User: The target is 4a-hydroxytetrahydrobiopterin dehydratase: MTISAIWRFTGSANTASHSQKVVMILNEQQRKQLLQPLINKGWKMVEGRDAIRKNLQFKNFSEAFGFMTQVAMCAEKMNHHPEWFNVYNKIEVTLSSHDVNGLSERDVELASYIEKLSN
The starting minibinder, of 74 residues, is: QELLEPPRRRRLSARELVAWMASQVDAASTAQASREGGYLVFRTRKRGSREYLVFRLERQDDGTYDVTVARYRD

Computed backbone of the complex, before any changes:
């Protein structure tokens, strides 16, 4: 029996049907222009990975769960999914693009949506 | 795993879905999400309970969702 309060949300890497553009790791200019604003809003680089992480706290589980639902629906539309952990009213969200082993514009897009929902 | 009652089904807009799912869960719960057979699936469990809810979401062409909720016991 496996008991897990930790979630890993896995999705299909279907780049051919959803997007016509190539997913690429962020270059230095993109990091300054797209990533730094997210860092300024509380996202942090994960030690040892090209990934960003943010800890979110809500009034209660119901609000956290509603947030997770909204993000999951966006992730399905983008075919790009977060790594996250939820315990009661707290969520830790980690974003990275597995297929390029680092941060891409899709991570920035999803992080920006998360900022829109949580602020 | 044992199904405790007939599944309940709803068709909801994205906005309605968020509010409705949040209303079905207890404050001292955790959640798991996964993608199973074309469905977005959420499993929620109140701490210490052998019972849990499974929500299965299927997005429709018009942007609404068919959602099924079922209650199970380990």
């Amino acid at each position: 029996m496996t008991i897990s309060a930790i979630w890993r949300f896995t999705g299909s890497a279907n780049t051919a049907s959803h997007s016509q553009k190539v997913v690429m790791i962020l270059n230095e200019q993109q990091r300054k222009q797209l990533l730094q604003p997210l860092i300024n809003k509380g996202w942090k680089m994960v030690e040892g990975r090209d990934a960003i992480r943010k800890n979110l706290q809500f009034k209660n589980f119901s609000e956290a769960f509603g947030f997770m639902t909204q993000v999951a629906m966006c992730a399905e539309k983008m075919n790009h999914h977060p790594e996250w952990f939820n315990v009661y009213n707290k969520i830790e969200v980690t974003l990275s693009s597995h297929d390029v082993n680092g941060l891409s514009e899709r991570d920035v897009e999803l992080a920006s949506y998360i900022e829109k929902l949580s602020n | 795993q044992e199904l405790l009652e007939p599944p309940r089904r709803r068709r909801l807009s994205a906005r309605e879905l968020v509010a409705w799912m949040a209303s079905q869960v207890d404050a001292a719960s955790t959640a798991q999400a996964s993608r199973e057979g074309g469905y977005l699936v959420f499993r929620t469990r109140k701490r210490g309970s052998r019972e849990y809810l499974v929500f299965r979401l299927e997005r429709q062409d018009d942007g609404t969702y068919d959602v099924t909720v079922a209650r199970y016991r380990d």
Where do they meet?

Expert: The binder's first helix and its sheet cover a helical target surface bearing Phe61, Phe65, Thr69, Ala72, Met73 and Glu76, and also reach the target's Asn86 and Tyr88. All structures and binding changes here are computed predictions, not observations.

User: Does mutating the binder's glutamine 32 to histidine and threonine 44 to phenylalanine weaken or strengthen the association?

Expert: It greatly weakens it, by prediction. Thr44 originally rests on target Phe65, while Gln32 only grazes the target. The candidate has no reliable pose; a ring at 44 may crowd Phe65, but neither mutation is isolated.

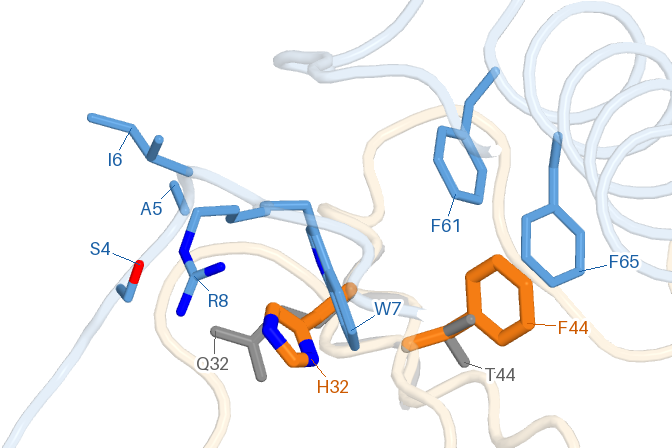
Glutamine 32 to histidine and threonine 44 to phenylalanine, overlaid on the earlier pose near target Trp7 and Phe65, with old side chains gray, new ones orange and target residues blue. In every panel, a dashed line is a polar contact in that particular model; a bond that most other predictions lack is treated as absent in the text.

User: Would arginine 15 to aspartate with alanine 22 to valine make a stronger or weaker candidate?

Expert: Much stronger, the predictions suggest, and it becomes the running best. Position 15 has no lasting contact either way. Val22 still touches target Ser62 but loses a backbone hydrogen bond, while binder Leu17 gains target Thr69 and Met73. The larger side chain may reseat the helix, though either mutation could be responsible.

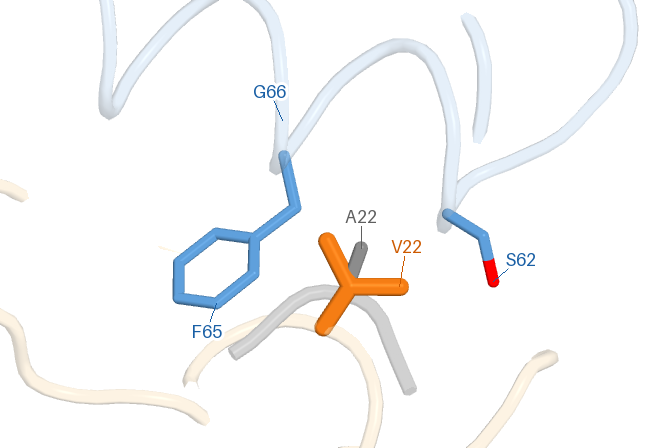
Alanine 22 to valine, beside target Ser62, Phe65 and Gly66.

User: Do threonine 30 to phenylalanine and phenylalanine 42 to tryptophan make a weaker binder?

Expert: Yes, far weaker as modelled, with no dependable pose. Thr30 lies against target Val87 and Tyr88, and Phe42 against target Phe65, Met68, Thr69 and Ala72. One or both sites may lack room for more bulk.

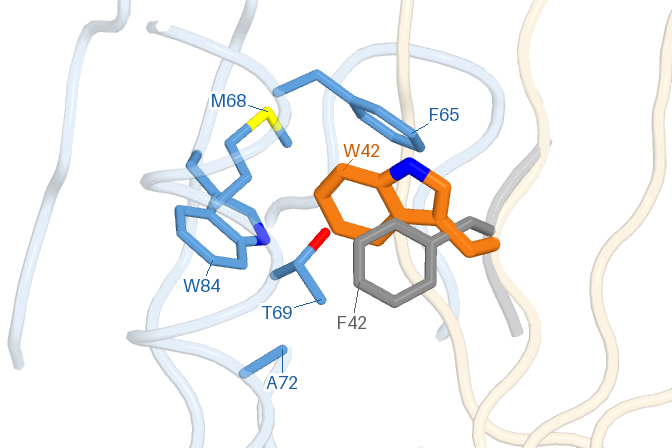
Phenylalanine 42 to tryptophan, overlaid on the earlier pose near target Phe65 and Met68.

User: Would serine 29 to aspartate bind less well than the running best?

Expert: Yes, predicted binding falls. The backbone hydrogen bond with target Tyr88 survives, but contact with target Phe61 goes. A carboxylate probably suits that aromatic neighbor poorly.

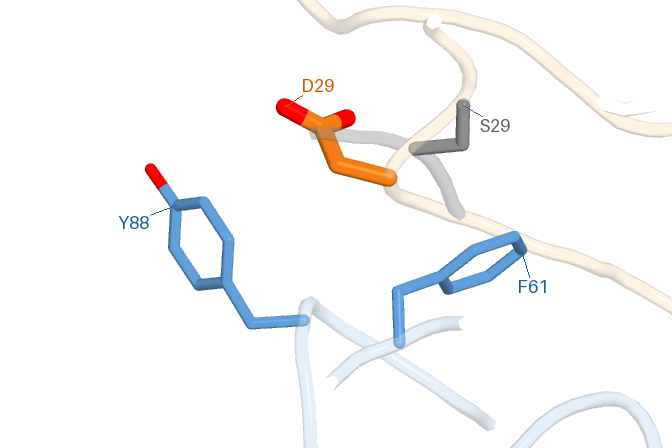
Serine 29 to aspartate, with target Phe61 and Tyr88.

User: Would alanine 33 to arginine leave binding any different?

Expert: Yes, it is expected to be weaker. Ala33 touches target Trp84; arginine instead hydrogen-bonds to the backbone of target Pro82, and the binder shifts. The long, charged chain seems a poor fit here.

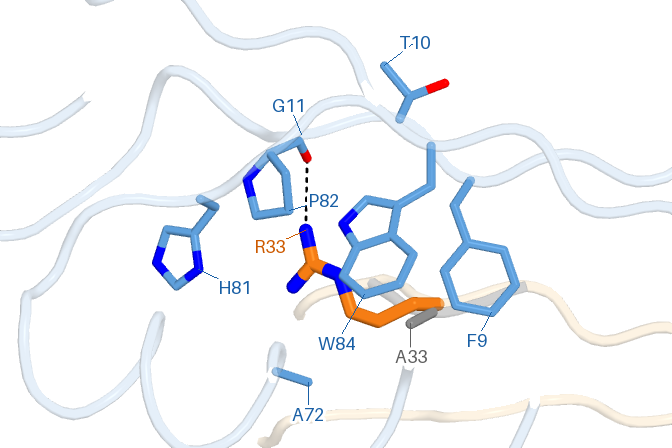
Alanine 33 to arginine, near target Pro82 and Trp84.

User: Do valine 22 to alanine and arginine 35 to glutamate weaken or strengthen the association?

Expert: They weaken it sharply in the model. Ala22 regains its backbone hydrogen bond to target Ser62, but position 35 loses its salt bridge with target Glu76 and the pose moves. Charge repulsion is plausible, though the reversion may also cost something.

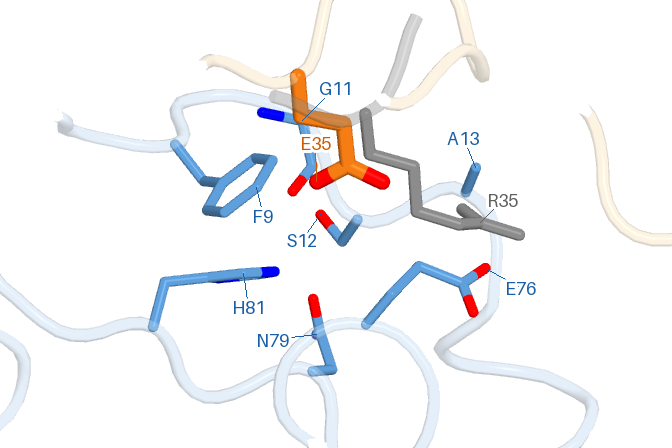
Arginine 35 to glutamate, near target Glu76 and His81.

User: Would valine 25 to leucine with phenylalanine 42 to isoleucine be stronger or weaker?

Expert: Much weaker, by prediction. Leu25 trades target Phe61 for Ser62, and Ile42 loses target Met68 and Ala72 while picking up Trp7 in a shifted pose. Both remain hydrophobic, so shape appears to matter.

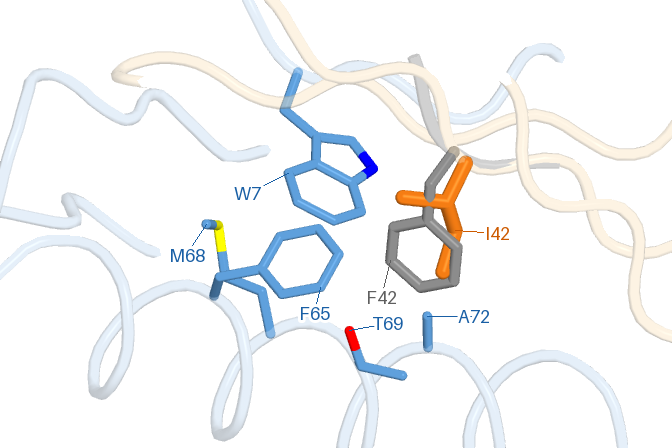
Phenylalanine 42 to isoleucine, with target Trp7, Phe65 and Thr69.

User: Do arginine 35 to glutamate and leucine 40 to alanine make a weaker binder?

Expert: Yes, computed binding is far weaker, and no trustworthy pose emerges. The mutations remove Arg35's salt bridge to target Glu76 and shorten a side chain covering target Ala72 and Glu76, probably loosening that end of the interface.

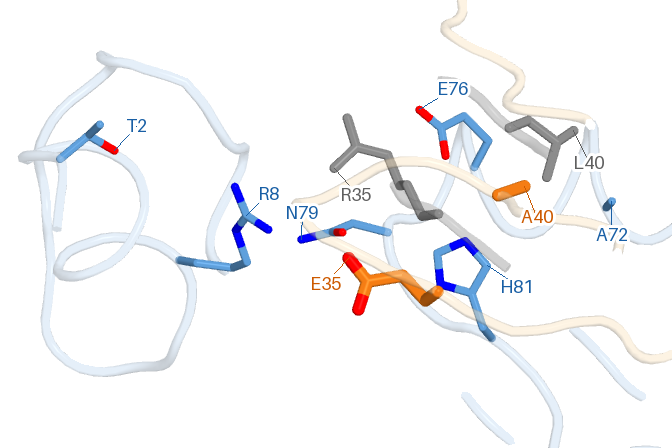
Arginine 35 to glutamate and leucine 40 to alanine, near target Ala72 and Glu76.

User: Would alanine 33 to valine bind less well than the running best?

Expert: No, it is predicted to bind better, and is carried forward. Val33 keeps alanine's contact with target Trp84. Its two extra methyl groups plausibly fill the space beside that ring, where arginine reaches elsewhere.

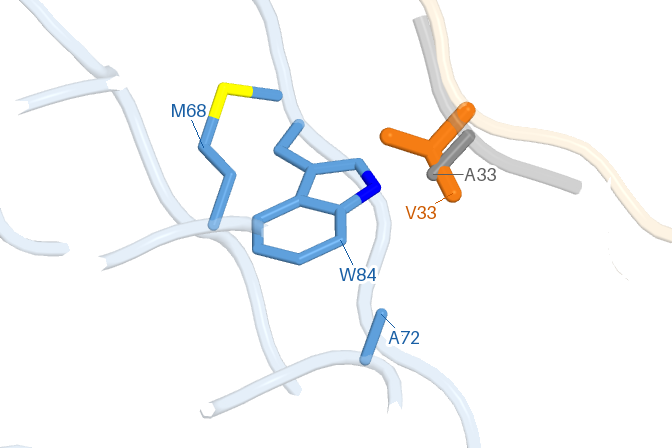
Alanine 33 to valine, with target Met68, Ala72 and Trp84.

User: Would aspartate 26 to asparagine and arginine 59 to leucine change binding?

Expert: Essentially not, as modelled, so neither is kept. Position 26 only brushes target Phe61 in both forms, and position 59 moves from target Lys77 to Glu76. Both look peripheral here.

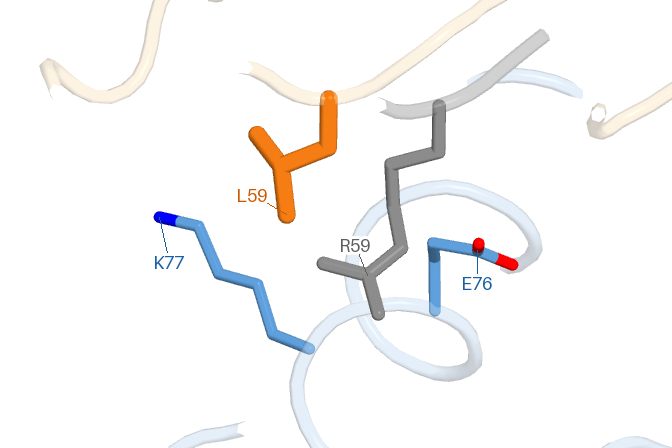
Arginine 59 to leucine, beside target Glu76 and Lys77.

User: Do alanine 31 to glutamate and arginine 35 to glutamate weaken or strengthen the association?

Expert: They are predicted to weaken it greatly. Ala31 nestles against target Phe61, Phe65 and Met68, with a backbone hydrogen bond to Asn86; Glu31 retains only Phe65. Glu35 puts a like charge beside target Glu76, replacing the salt bridge. Either could do harm.

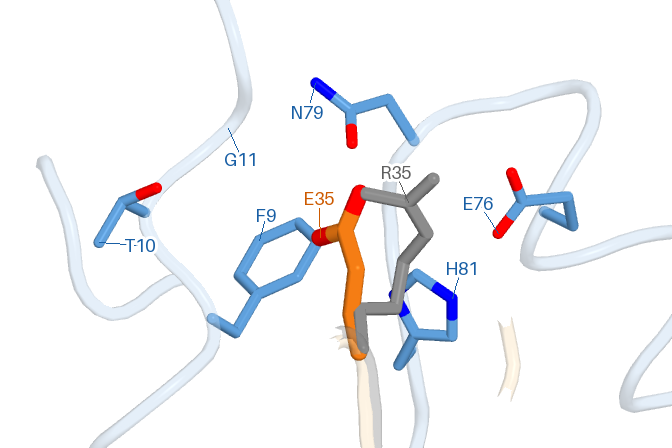
Arginine 35 to glutamate, near target Glu76 and His81, with the old binder overlaid on the new pose.

User: Would valine 18 to threonine with threonine 30 to aspartate be stronger or weaker?

Expert: Neither; it seems equivalent in the predictions, and the running best stands. Thr18 gives up packing against target Thr69 and Met73 but hydrogen-bonds to Gln70. Asp30 exchanges contact with target Val87 for a hydrogen bond to Tyr88's backbone. The polar gains may offset the lost packing.

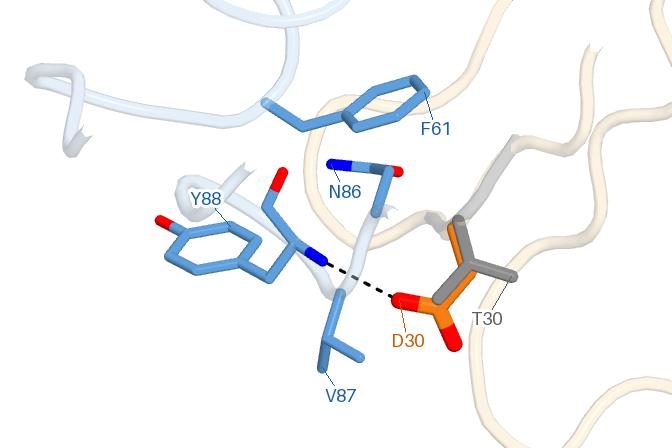
Threonine 30 to aspartate, beside target Val87 and Tyr88.

User: Does threonine 30 to aspartate with leucine 40 to alanine make a weaker binder?

Expert: Yes, weaker by prediction. The pose shifts, Asp30 hardly reaches the target, and Ala40 loses target Ala72. Since Asp30 is tolerated in the previous candidate, losing leucine is the likelier cause.

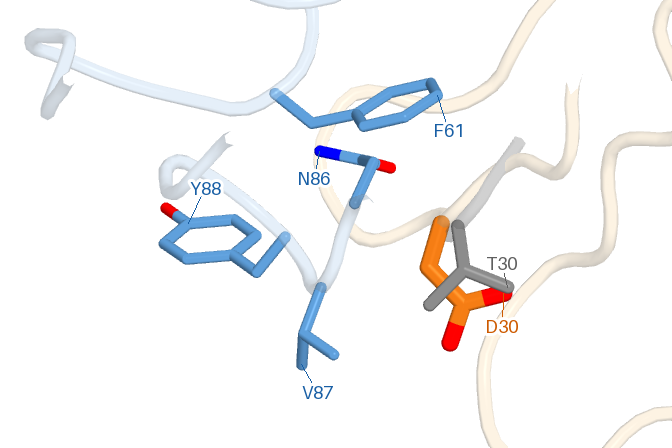
Threonine 30 to aspartate, with target Asn86, Val87 and Tyr88.

User: Would valine 25 to tryptophan with alanine 28 to tyrosine bind less well?

Expert: Yes, far less well in the model. Val25 sits against target Phe61 and Phe65, whereas tryptophan finds no stable contact, perhaps being too large. Position 28 merely skims target Tyr88 either way.

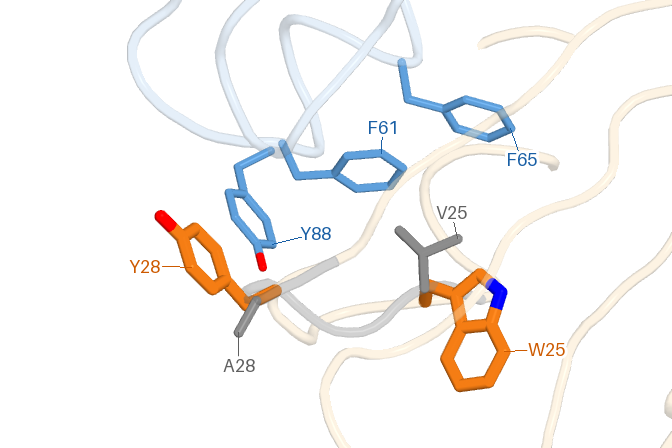
Valine 25 to tryptophan and alanine 28 to tyrosine, near target Phe61, Phe65 and Tyr88.

User: Would alanine 31 to glutamine and phenylalanine 42 to methionine leave binding any different?

Expert: Yes, it is expected to be much weaker, with no convincing pose. Both original residues touch target Phe65. Glutamine may overfill alanine's space, and flexible methionine may replace a flat ring poorly.

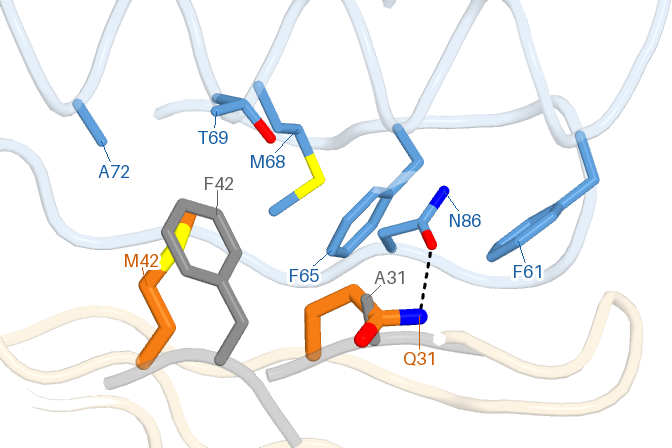
Alanine 31 to glutamine and phenylalanine 42 to methionine, around target Phe65 and Met68.

User: Do arginine 59 to valine and aspartate 61 to glutamate weaken or strengthen the association?

Expert: They do neither, by prediction, and are not kept. Val59 loses the contact with target Lys77, apparently a dispensable one, and binder position 61 has no steady partner before or after.

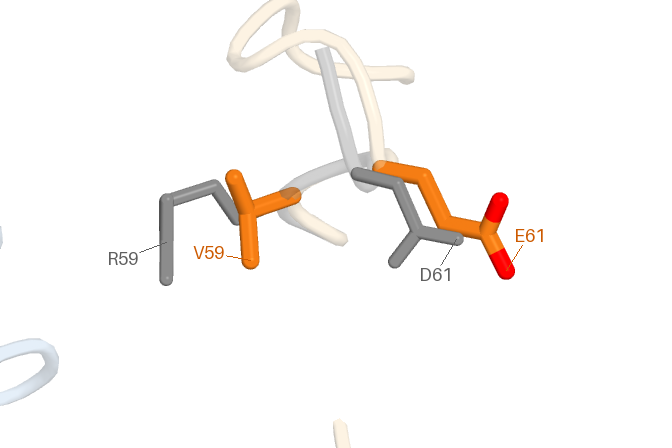
Arginine 59 to valine and aspartate 61 to glutamate, with the old binder overlaid on the new pose and no target residue close enough to draw.

User: Would phenylalanine 42 to tyrosine with threonine 44 to aspartate be stronger or weaker?

Expert: Far weaker, the model suggests, and its placement is uncertain. Phe42 and Thr44 both lean on target Phe65, where burying a new hydroxyl or a charge probably carries a desolvation cost.

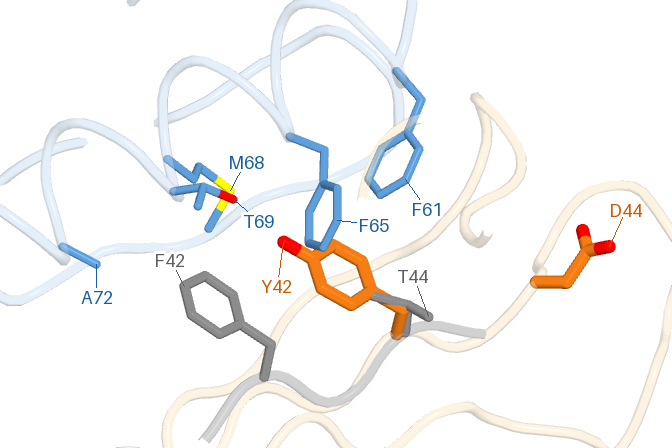
Phenylalanine 42 to tyrosine and threonine 44 to aspartate, overlaid on the earlier pose near target Phe65 and Thr69.

User: Do arginine 35 to histidine and glutamate 58 to arginine make a weaker binder?

Expert: No, a stronger one as predicted, and it becomes the running best. His35 stays against target His81, while the salt bridge to target Glu76 passes to binder Arg59, and binder Leu40 gains target Met73. Position 58 makes no lasting contact but could act indirectly, so the credit cannot be assigned.

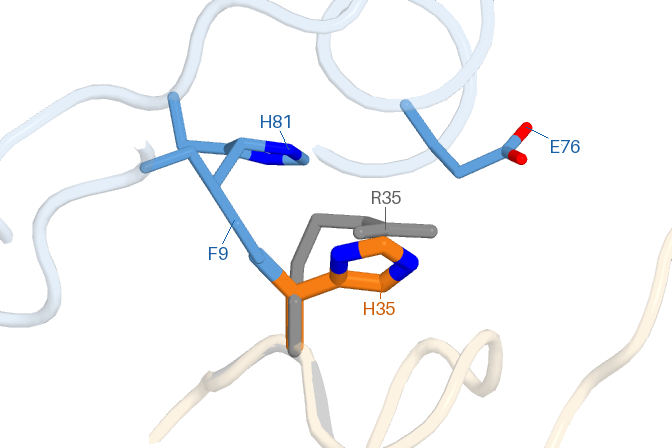
Arginine 35 to histidine, near target Glu76 and His81, with the old binder overlaid on the new pose.

User: Would alanine 14 to leucine with glutamate 36 to leucine bind less well than the running best?

Expert: Yes, computed binding drops. Leu14 rests on target Met73, which alanine scarcely reaches, and position 36 stays without a steady partner. Binder Arg59 loses its salt bridge to target Glu76, but binder His35 gains a hydrogen bond there, so the contacts give no clear explanation.

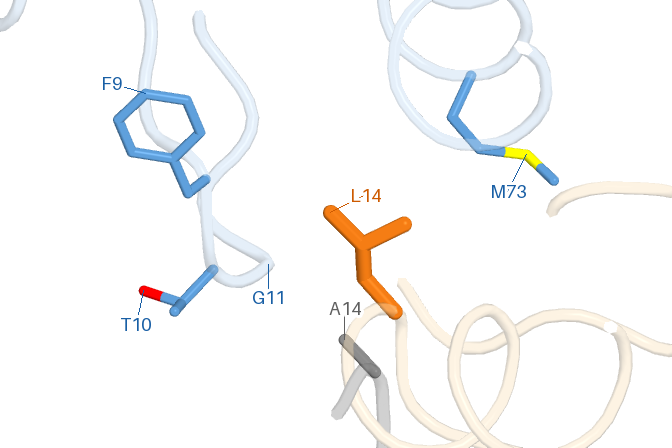
Alanine 14 to leucine, near target Phe9 and Met73.

User: Which design comes out best overall?

Expert: The one combining arginine 15 to aspartate, alanine 22 to valine, alanine 33 to valine, arginine 35 to histidine and glutamate 58 to arginine. It is predicted to bind far better than the start, with a confidently modelled interface.

Its sequence is: QELLEPPRRRRLSADELVAWMVSQVDAASTAQVSHEGGYLVFRTRKRGSREYLVFRLRRQDDGTYDVTVARYRD

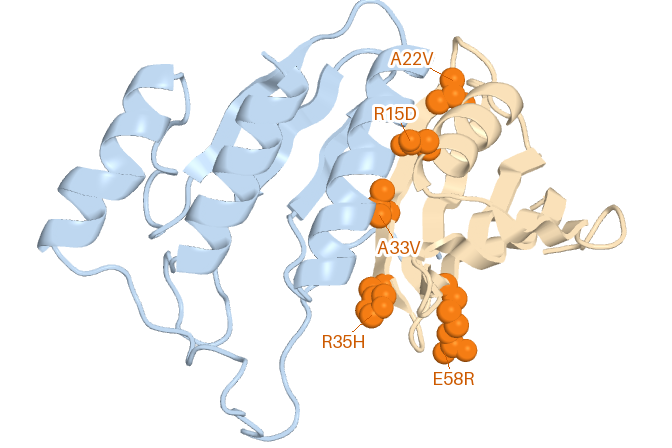
The final complex, with the target pale blue, the binder pale orange and side chains that differ from the start as orange spheres.

User: What does this target want from a binder?

Expert: The predictions favor closely fitted, mostly nonpolar cover over target Phe61, Phe65, Thr69, Ala72 and Met73. On the binder, that means phenylalanine at 42, leucine at 40, compact valine at 25 and small, uncharged residues at 29, 31 and 44, with Leu17, Val18, Met21 and Val22 packing from the helix. The backbone at binder positions 29 and 31 adds hydrogen bonds to target Tyr88 and Asn86.

They also favor valine at 33 against target Trp84, histidine or arginine at 35 by target His81, and a positive partner for target Glu76. They disfavor acids at binder positions 29, 31, 35 and 44, arginine at 33, added bulk at 25 or 44, and replacing Phe42. Only positions 29 and 33 are mutated alone, so the other preferences are less certain.